# Mutating a nanobody against phosphopantetheine adenylyltransferase

The starting design was a nanobody lying against a helical surface of phosphopantetheine adenylyltransferase from Natranaerobius thermophilus, with CDR3 reaching toward the neighboring strands. Every structure and outcome here was computed, and none was measured.

Target: MKTVIYPGSFDPPTNGHLDIIQRAARVFDKVIVAVLNNPEKNPMFTVAERRKMLEMITKEYANVEIDDFNGLLVDYVREKQVSIVIKGLRAISDFENEMQMALTNRKLAPDIETIFMMTNHKCSFLSSSVVKEVVAFDGCIEGLVPEQIQDYIIEKRNSQRK

Starting nanobody: QVQLVESGGGLVQAGGSLRLSCAASGITFSSYNMGWYRQAPGKERELVAGISSSGSTIYYADSVKGRFTISRDNAKNTVYLQMNSLKPEDTAVYYCAAIIFGPDWLYYWGQGTQVTVSS

Here is the predicted structure of the unmutated complex.
């Protein structure tokens, strides 16, 4: 049984995230999509809201589980007794720095393998930050995020303008 | 704002010693793996030494094993590189790096400190 962890902030989830989740769900027996509660960031959505959105977009994948964690990813991965972590890469990623950091982390945690998954070309420049920027200027987010969560994201923006 | 500030570089004779420091601010330092990289003119940047967030796992490049010691003081938000038995080949700009093994792989670089080892 091969389980993989796909960690992220998912603030909000995007079509790039869903693409990776879908592809991982076809290859691995179980995919844990793990939301990081990172106090060093100022997220648009709470962990509970991010989990809800992820559940809405992954409900058709029987082998996808949504989780969250605090603290170090390496501790979480070891607690789950999982040896494989997915790191998504976009076309604009600084691949040389990503590779150097991956090699550093592998030397410091050799029990954990990182698998890089490139987003499809339609999501090459897509990030949660791009989504938040577009929605802040009342732009259309169709095609950026899964259809099931578009209204949820717009409603959150509207409630934050009060 | 995240800052990594290296210090302790300089000119030293072969066989001498230097101690590099990297003070971090704007991050939860105890959550980050720390690394020292170096880049000599005309060469690619290479990982010299790394230390895990807890300090429990340490890595050294073969070229520096037995001569360099990496350590960290989480109370002072500082990582150190003690460099002994320095050789002219150790001449490079030394960079501090902080990386969290996290969902978005947050990482930061210092601006570097020059180490020059004269023969």
């Amino acid at each position: 049984m091969k389980t993989v962890i796909y960690p992220g902030s998912f603030d909000p989830p995007t079509n790039g995230h869903l693409d990776i989740i879908q592809r991982a769900a076809r290859v691995f027996d179980k995919v844990i999509v793990a939301v990081l509660n990172n106090p060093e960031k100022n997220p648009m959505f709470t962990v509970a809201e991010r989990r809800k959105m992820l559940e809405m977009i992954t409900k058709e994948y029987a082998n996808v589980e949504i989780d969250d964690f605090n603290g170090l990813l390496v501790d979480y991965v070891r607690e789950k007794q999982v040896s494989i972590v997915i790191k998504g890469l976009r076309a604009i990623s600084d691949f040389e720095n990503e590779m150097q950091m991956a090699l550093t982390n592998r030397k410091l945690a050799p029990d954990i393998e990182t698998i890089f998954m490139m987003t499809n070309h339609k999501c090459s420049f897509l990030s949660s930050s791009v989504v938040k920027e577009v929605v802040a200027f009342d732009g259309c987010i169709e095609g950026l995020v899964p259809e099931q969560i578009q209204d949820y994201i717009i409603e959150k923006r509207n409630s934050q303008r009060k | 704002q995240v800052q990594l500030v290296e210090s302790g570089g300089g000119l030293v004779q072969a066989g001498g010693s230097l101690r590099l420091s990297c003070a971090a601010s704007g991050i939860t330092f105890s959550s980050y793996n720390m690394g020292w990289y170096r880049q000599a003119p005309g060469k690619e940047r290479e990982l010299v030494a790394g230390i895990s967030s807890s300090g429990s796992t340490i890595y050294y490049a073969d070229s520096v094993k037995g001569r360099f010691t990496i350590s960290r003081d989480n109370a002072k938000n500082t990582v150190y590189l003690q460099m002994n038995s320095l050789k002219p080949e150790d001449t490079a700009v030394y960079y501090c790096a902080a990386i969290i093994f996290g969902p978005d792989w947050l990482y930061y670089w210092g601006q570097g400190t020059q180490v020059t080892v004269s023969s």

Numbering runs sequentially along each chain rather than following an antibody scheme. The binder's Tyr37, Ile99, Trp105, Tyr107 and Trp109 surrounded target Met101. Binder Tyr37 also hydrogen-bonded to target Thr104 and the Gln100 backbone, as binder Asn33 did to target Asn105. In CDR3, Phe101 met a largely nonpolar patch, Pro103 rested against the strands, and Asp104 formed a salt bridge with target Lys41.

Each mutant was built from and compared with the reference, meaning the best design so far.

## 1. P103Y

P103Y, in CDR3, was predicted to bind far worse than the starting design. The proline had nestled against target Pro7, Gly8 and Leu36, whereas the mutant could not be placed reliably. A large aromatic ring may have needed more room than this spot offered.

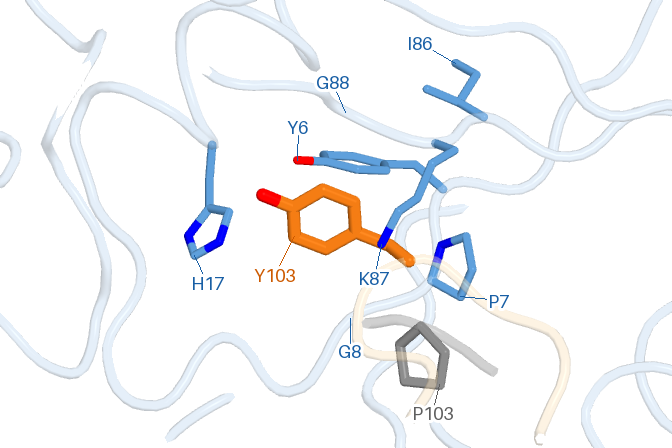
P103Y near target Pro7, Gly8 and Lys87, with the old side chain gray, the new one orange and target residues blue. The close-ups each come from a single predicted structure, whose polar contacts are dashed; the text goes by what most predictions agree on, which may be fewer bonds.

## 2. P103R

P103R was computed to be strongly unfavorable. No dependable binding arrangement emerged. Arginine put a long, charged side chain where a compact ring had met nonpolar target residues, so size, charge or both could have been responsible.

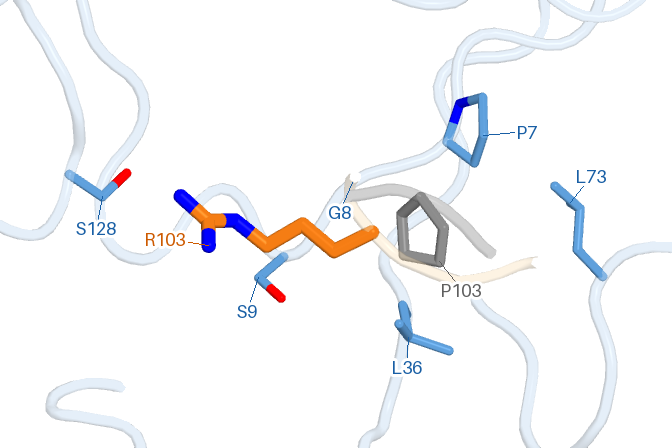
P103R beside target Pro7, Gly8, Ser9 and Leu36.

## 3. F101V

The CDR3 mutation F101V was inferior by the score. Phenylalanine had contacted target Val74, Asn105 and Ile112, and with valine the binder's placement became uncertain. Since valine is also hydrophobic, the patch probably needed the ring's reach and broad surface.

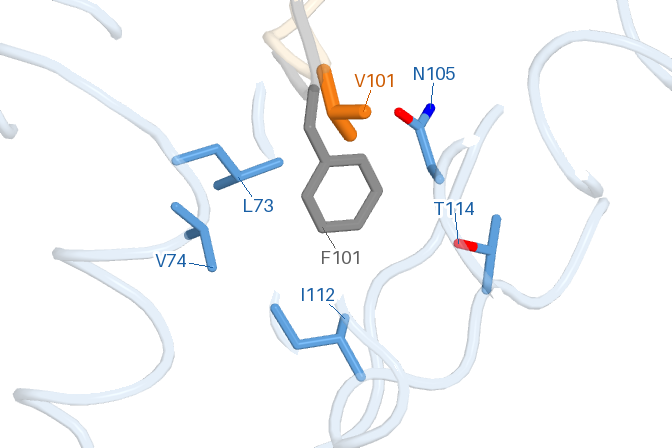
F101V with target Val74, Asn105 and Ile112.

## 4. I27N and Y32N

Together, I27N and Y32N in CDR1 were predicted to bind much worse. Neither original residue had touched the target consistently, and the mutant lacked a trustworthy pose, so contacts did not explain the result. One or both may have supported the loop's shape.

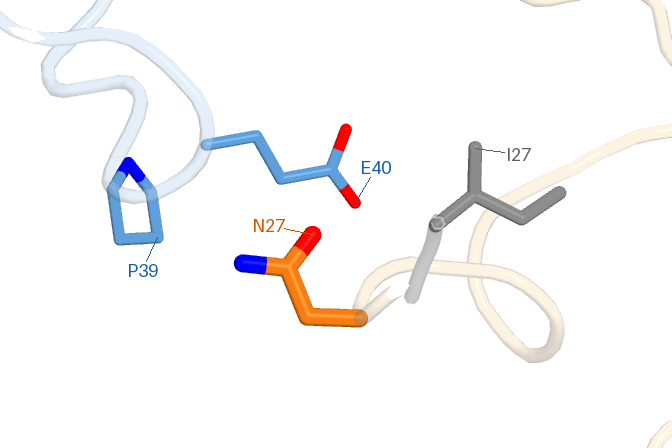
I27N overlaid on the reference pose, near target Pro39 and Glu40.

## 5. I99R and P103R

Combining I99R with P103R was computed to be highly unfavorable. Binder Ile99 had leaned on target Met101, so both mutations brought charge to nonpolar contacts, and no convincing complex formed. P103R alone had already been very costly, which left the contribution of I99R unclear.

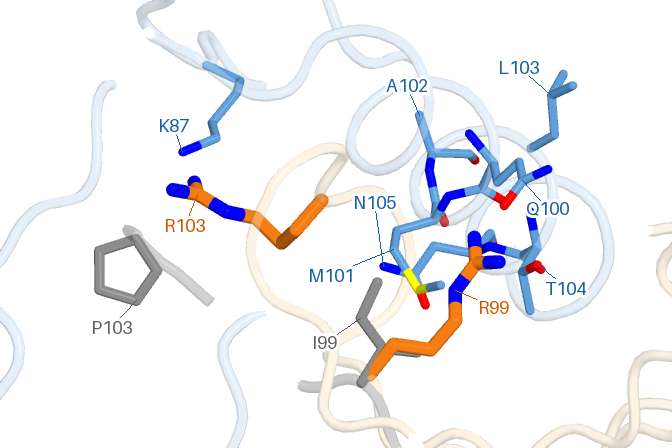
I99R and P103R overlaid on the reference pose, with target Lys87, Met101 and Thr104.

## 6. S52F and F101S

The S52F and F101S mutant was far inferior by the score. Binder Ser52 had only grazed target Leu108, while binder Phe101 had covered the target's Val74 and Ile112. The new contacts could not be established. Losing that ring was a plausible cause, given F101V, although S52F was never tested alone.

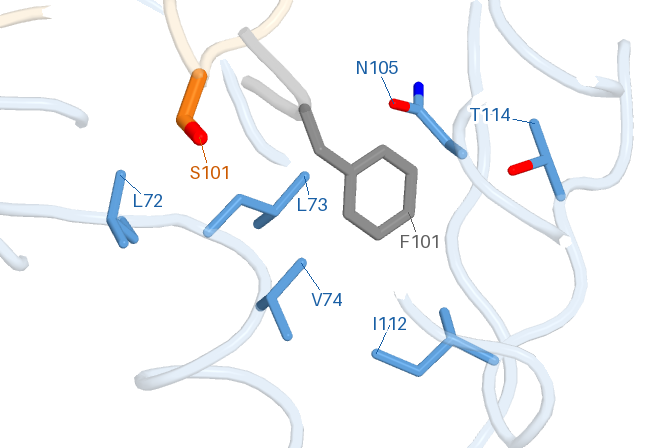
F101S facing target Val74, Asn105 and Ile112.

## 7. S31M and I100R

S31M with I100R was predicted to bind better, and this mutant replaced the starting design as the reference. In CDR1, serine had hardly reached target Leu72, but the longer, nonpolar methionine lay against both Gly71 and Leu72.

In CDR3, isoleucine had merely brushed target Asn105. Arginine instead hydrogen-bonded to target Asn38 and formed a salt bridge with Glu40. Both mutations gave a marginal position chemistry suited to a nearby target loop, so either or both could have supplied the gain.

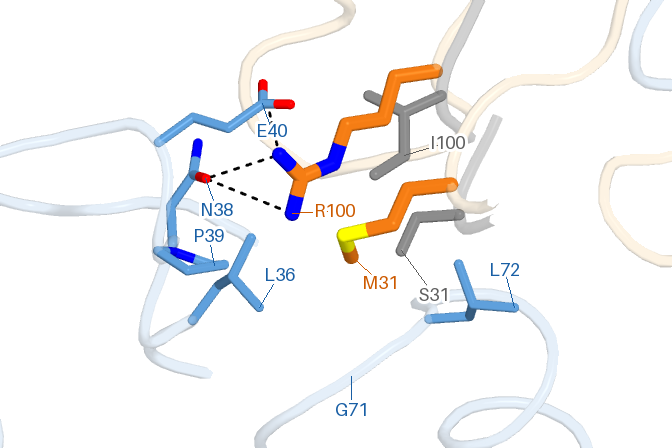
S31M and I100R with target Asn38, Glu40, Gly71 and Leu72.

## 8. P103R

On the new reference, P103R was computed to be unfavorable and was dropped. This time the complex was interpretable: arginine retained contact with target Pro7 and Gly8 but lost Leu36. Elsewhere, binder Trp109 picked up target Asn97. The long side chain apparently fitted poorly even when the binder stayed in place.

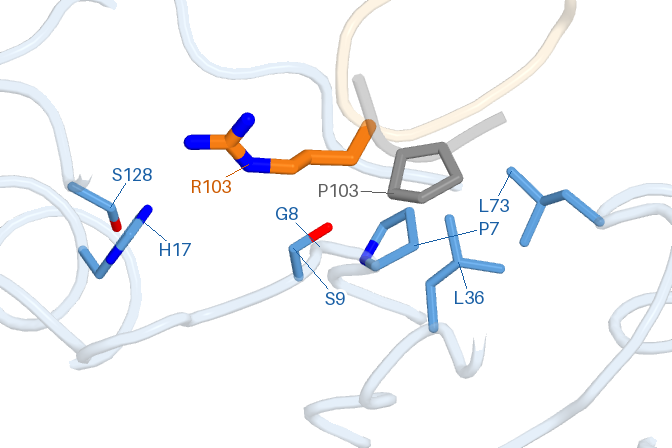
P103R among target Pro7, Gly8, His17 and Leu36.

## 9. N33Y and I51W

The mutant carrying N33Y and I51W was predicted to bind far worse. Binder Asn33 had hydrogen-bonded to target Asn105 and touched Leu108, which binder Ile51 only skimmed. With no reliable pose to inspect, a lost hydrogen bond and crowding by either aromatic ring both remained possible explanations.

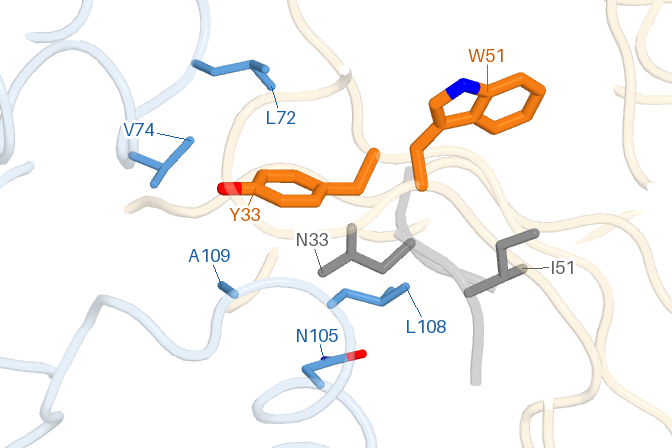
N33Y and I51W near target Asn105 and Leu108.

## 10. G50V and Y59H

G50V plus Y59H, both in CDR2, came out about level by the score and were not kept. Valine added contact with target Thr104 and Leu108, while histidine took over tyrosine's contact with target Lys107. However, binder Asn33 lost its hydrogen bond to target Asn105, and binder Leu47 parted from target Thr104. The gains and losses may have canceled.

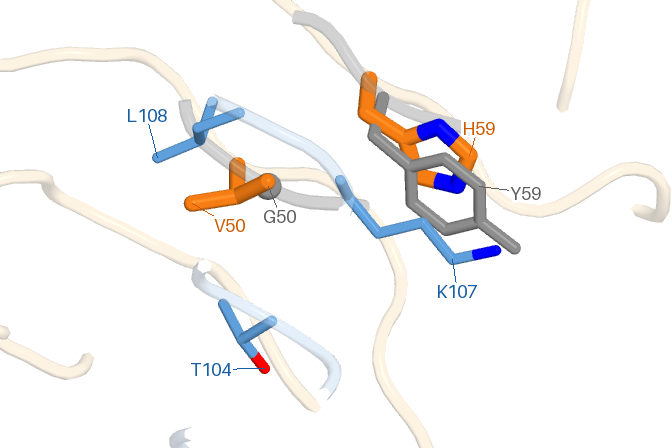
G50V and Y59H alongside target Thr104, Lys107 and Leu108.

## 11. I51T

I51T was computed to be roughly neutral, leaving the reference unchanged. Threonine, like isoleucine, made only glancing contact with target Leu108, so there was probably little to gain or lose.

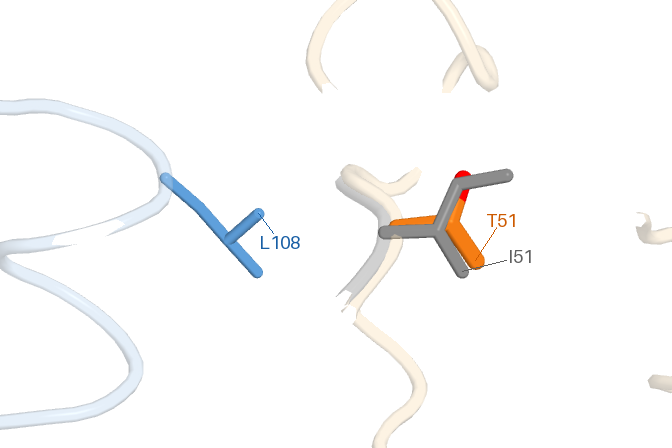
I51T next to target Leu108.

## 12. W105L

With W105L, the nanobody was predicted to bind about as well as before, and tryptophan stayed. Leucine preserved contacts with target Lys87 and Met101, gave up Ala102 and Thr114, and added Glu98. A smaller hydrophobic side chain seemed sufficient at this CDR3 position.

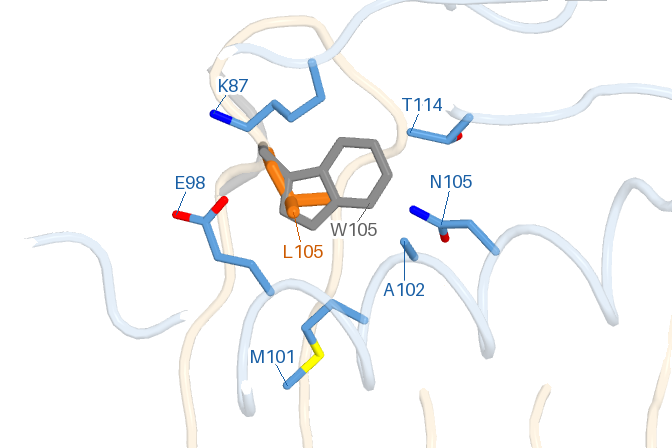
W105L with target Lys87, Glu98, Met101 and Thr114.

## 13. P103G

P103G was superior by the score and joined the reference. Glycine only lightly touched target Pro7, Gly8 and Leu36, where proline had sat more firmly, but binder Tyr32 gained contact with target Glu40. Removing the ring may have eased crowding or freed the backbone to settle. Limited room would also fit the results for tyrosine and arginine here.

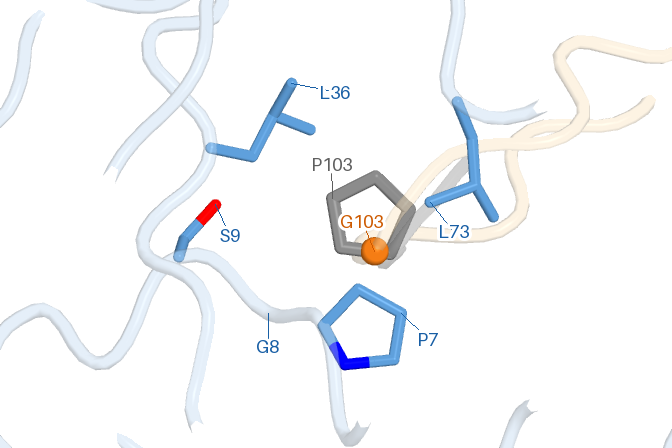
P103G beside target Pro7, Gly8 and Leu36.

## 14. Y59D and D104N

Pairing Y59D with D104N was computed to be unfavorable, so neither was retained. Binder Asp59 stayed against target Lys107 and added a salt bridge to it, while binder Arg45 gained a backbone hydrogen bond to target Gln100.

At binder position 104, neutral asparagine kept the hydrogen bond to target Ser9 but lost the one to Asn38 and the salt bridge with Lys41. Those losses, or removal of the aromatic ring at binder position 59, may have outweighed the new interactions.

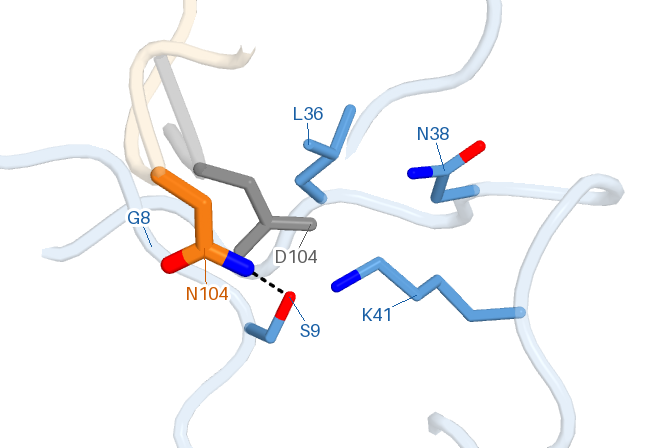
D104N with target Ser9, Asn38 and Lys41.

## 15. I99R

I99R alone was predicted to bind much worse. Isoleucine had fitted against target Met101 and Thr104, and the arginine mutant had no well-defined placement. The likely problem was burying a long, charged group in the hydrophobic center of the interface.

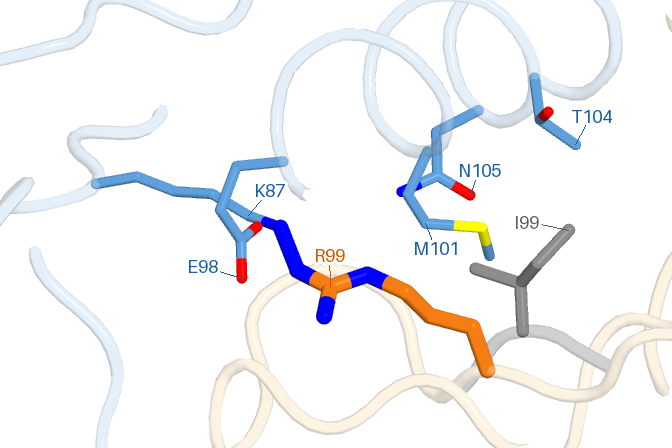
I99R near target Glu98, Met101 and Thr104.

## 16. Y59W and L106S

Y59W together with L106S was computed to be favorable, and both entered the reference. Tryptophan kept the contact with target Lys107, perhaps offering a broader face to the lysine's hydrocarbon stem. Binder Leu106 had brushed target Asn38 and Glu40, whereas serine made no consistent contact and may have suited those polar surroundings better.

The effects of the two mutations could not be separated. Binder Asp104 also lost its salt bridge with target Lys41, suggesting that this charge pair was dispensable.

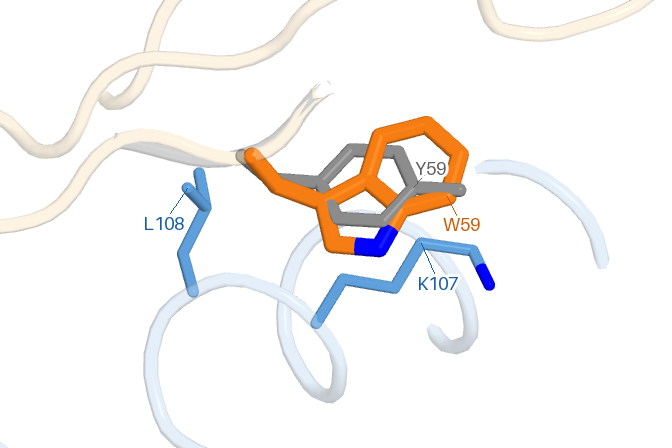
Y59W beside target Lys107 and Leu108.

## 17. T28A

T28A was essentially tied with the reference by the score and was not adopted. Alanine remained against target Glu40 and preserved the backbone hydrogen bond, losing the one made by threonine's hydroxyl. That side-chain bond apparently contributed little.

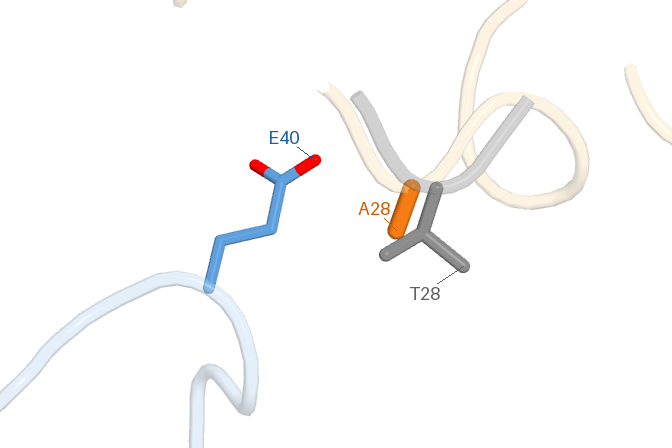
T28A with target Glu40.

## The final design and what the target wants

The best design overall was mutant 16, carrying S31M, Y59W, I100R, P103G and L106S. It was predicted to bind far better than the start, with moderate confidence in the modelled interface.

Final nanobody: QVQLVESGGGLVQAGGSLRLSCAASGITFSMYNMGWYRQAPGKERELVAGISSSGSTIWYADSVKGRFTISRDNAKNTVYLQMNSLKPEDTAVYYCAAIRFGGDWSYYWGQGTQVTVSS

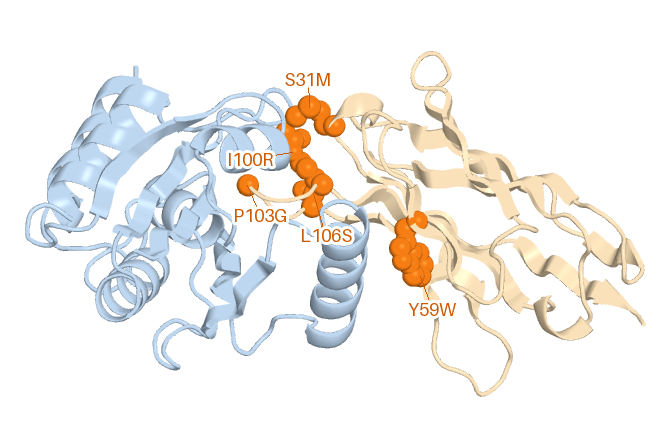
The whole final complex, with the target pale blue, the binder pale orange and side chains that differ from the start as orange spheres.

The predictions favored a hydrophobic center, with binder Ile99 against target Met101 and Thr104, and the ring of binder Phe101 against target Leu73, Val74 and Ile112. Binder Tyr107 and Trp109 also covered target Met101, while binder Asn33 and Tyr37 hydrogen-bonded to the helix, though none of these was tested alone. Binder position 105 accepted either tryptophan or leucine.

Around that center, the favored binder had glycine at 103, methionine at 31 against target Leu72, arginine at 100 facing target Asn38 and Glu40, tryptophan at 59 along target Lys107, and a small polar residue at 106. Of these, only glycine's benefit was isolated. Binder Asp104 kept a hydrogen bond to target Asn38.

The predictions argued against bulky side chains at binder position 103, arginine at 99 and small replacements at 101. They also disfavored paired asparagines at 27 and 32, paired aromatics at 33 and 51, and aspartate at 59 combined with asparagine at 104.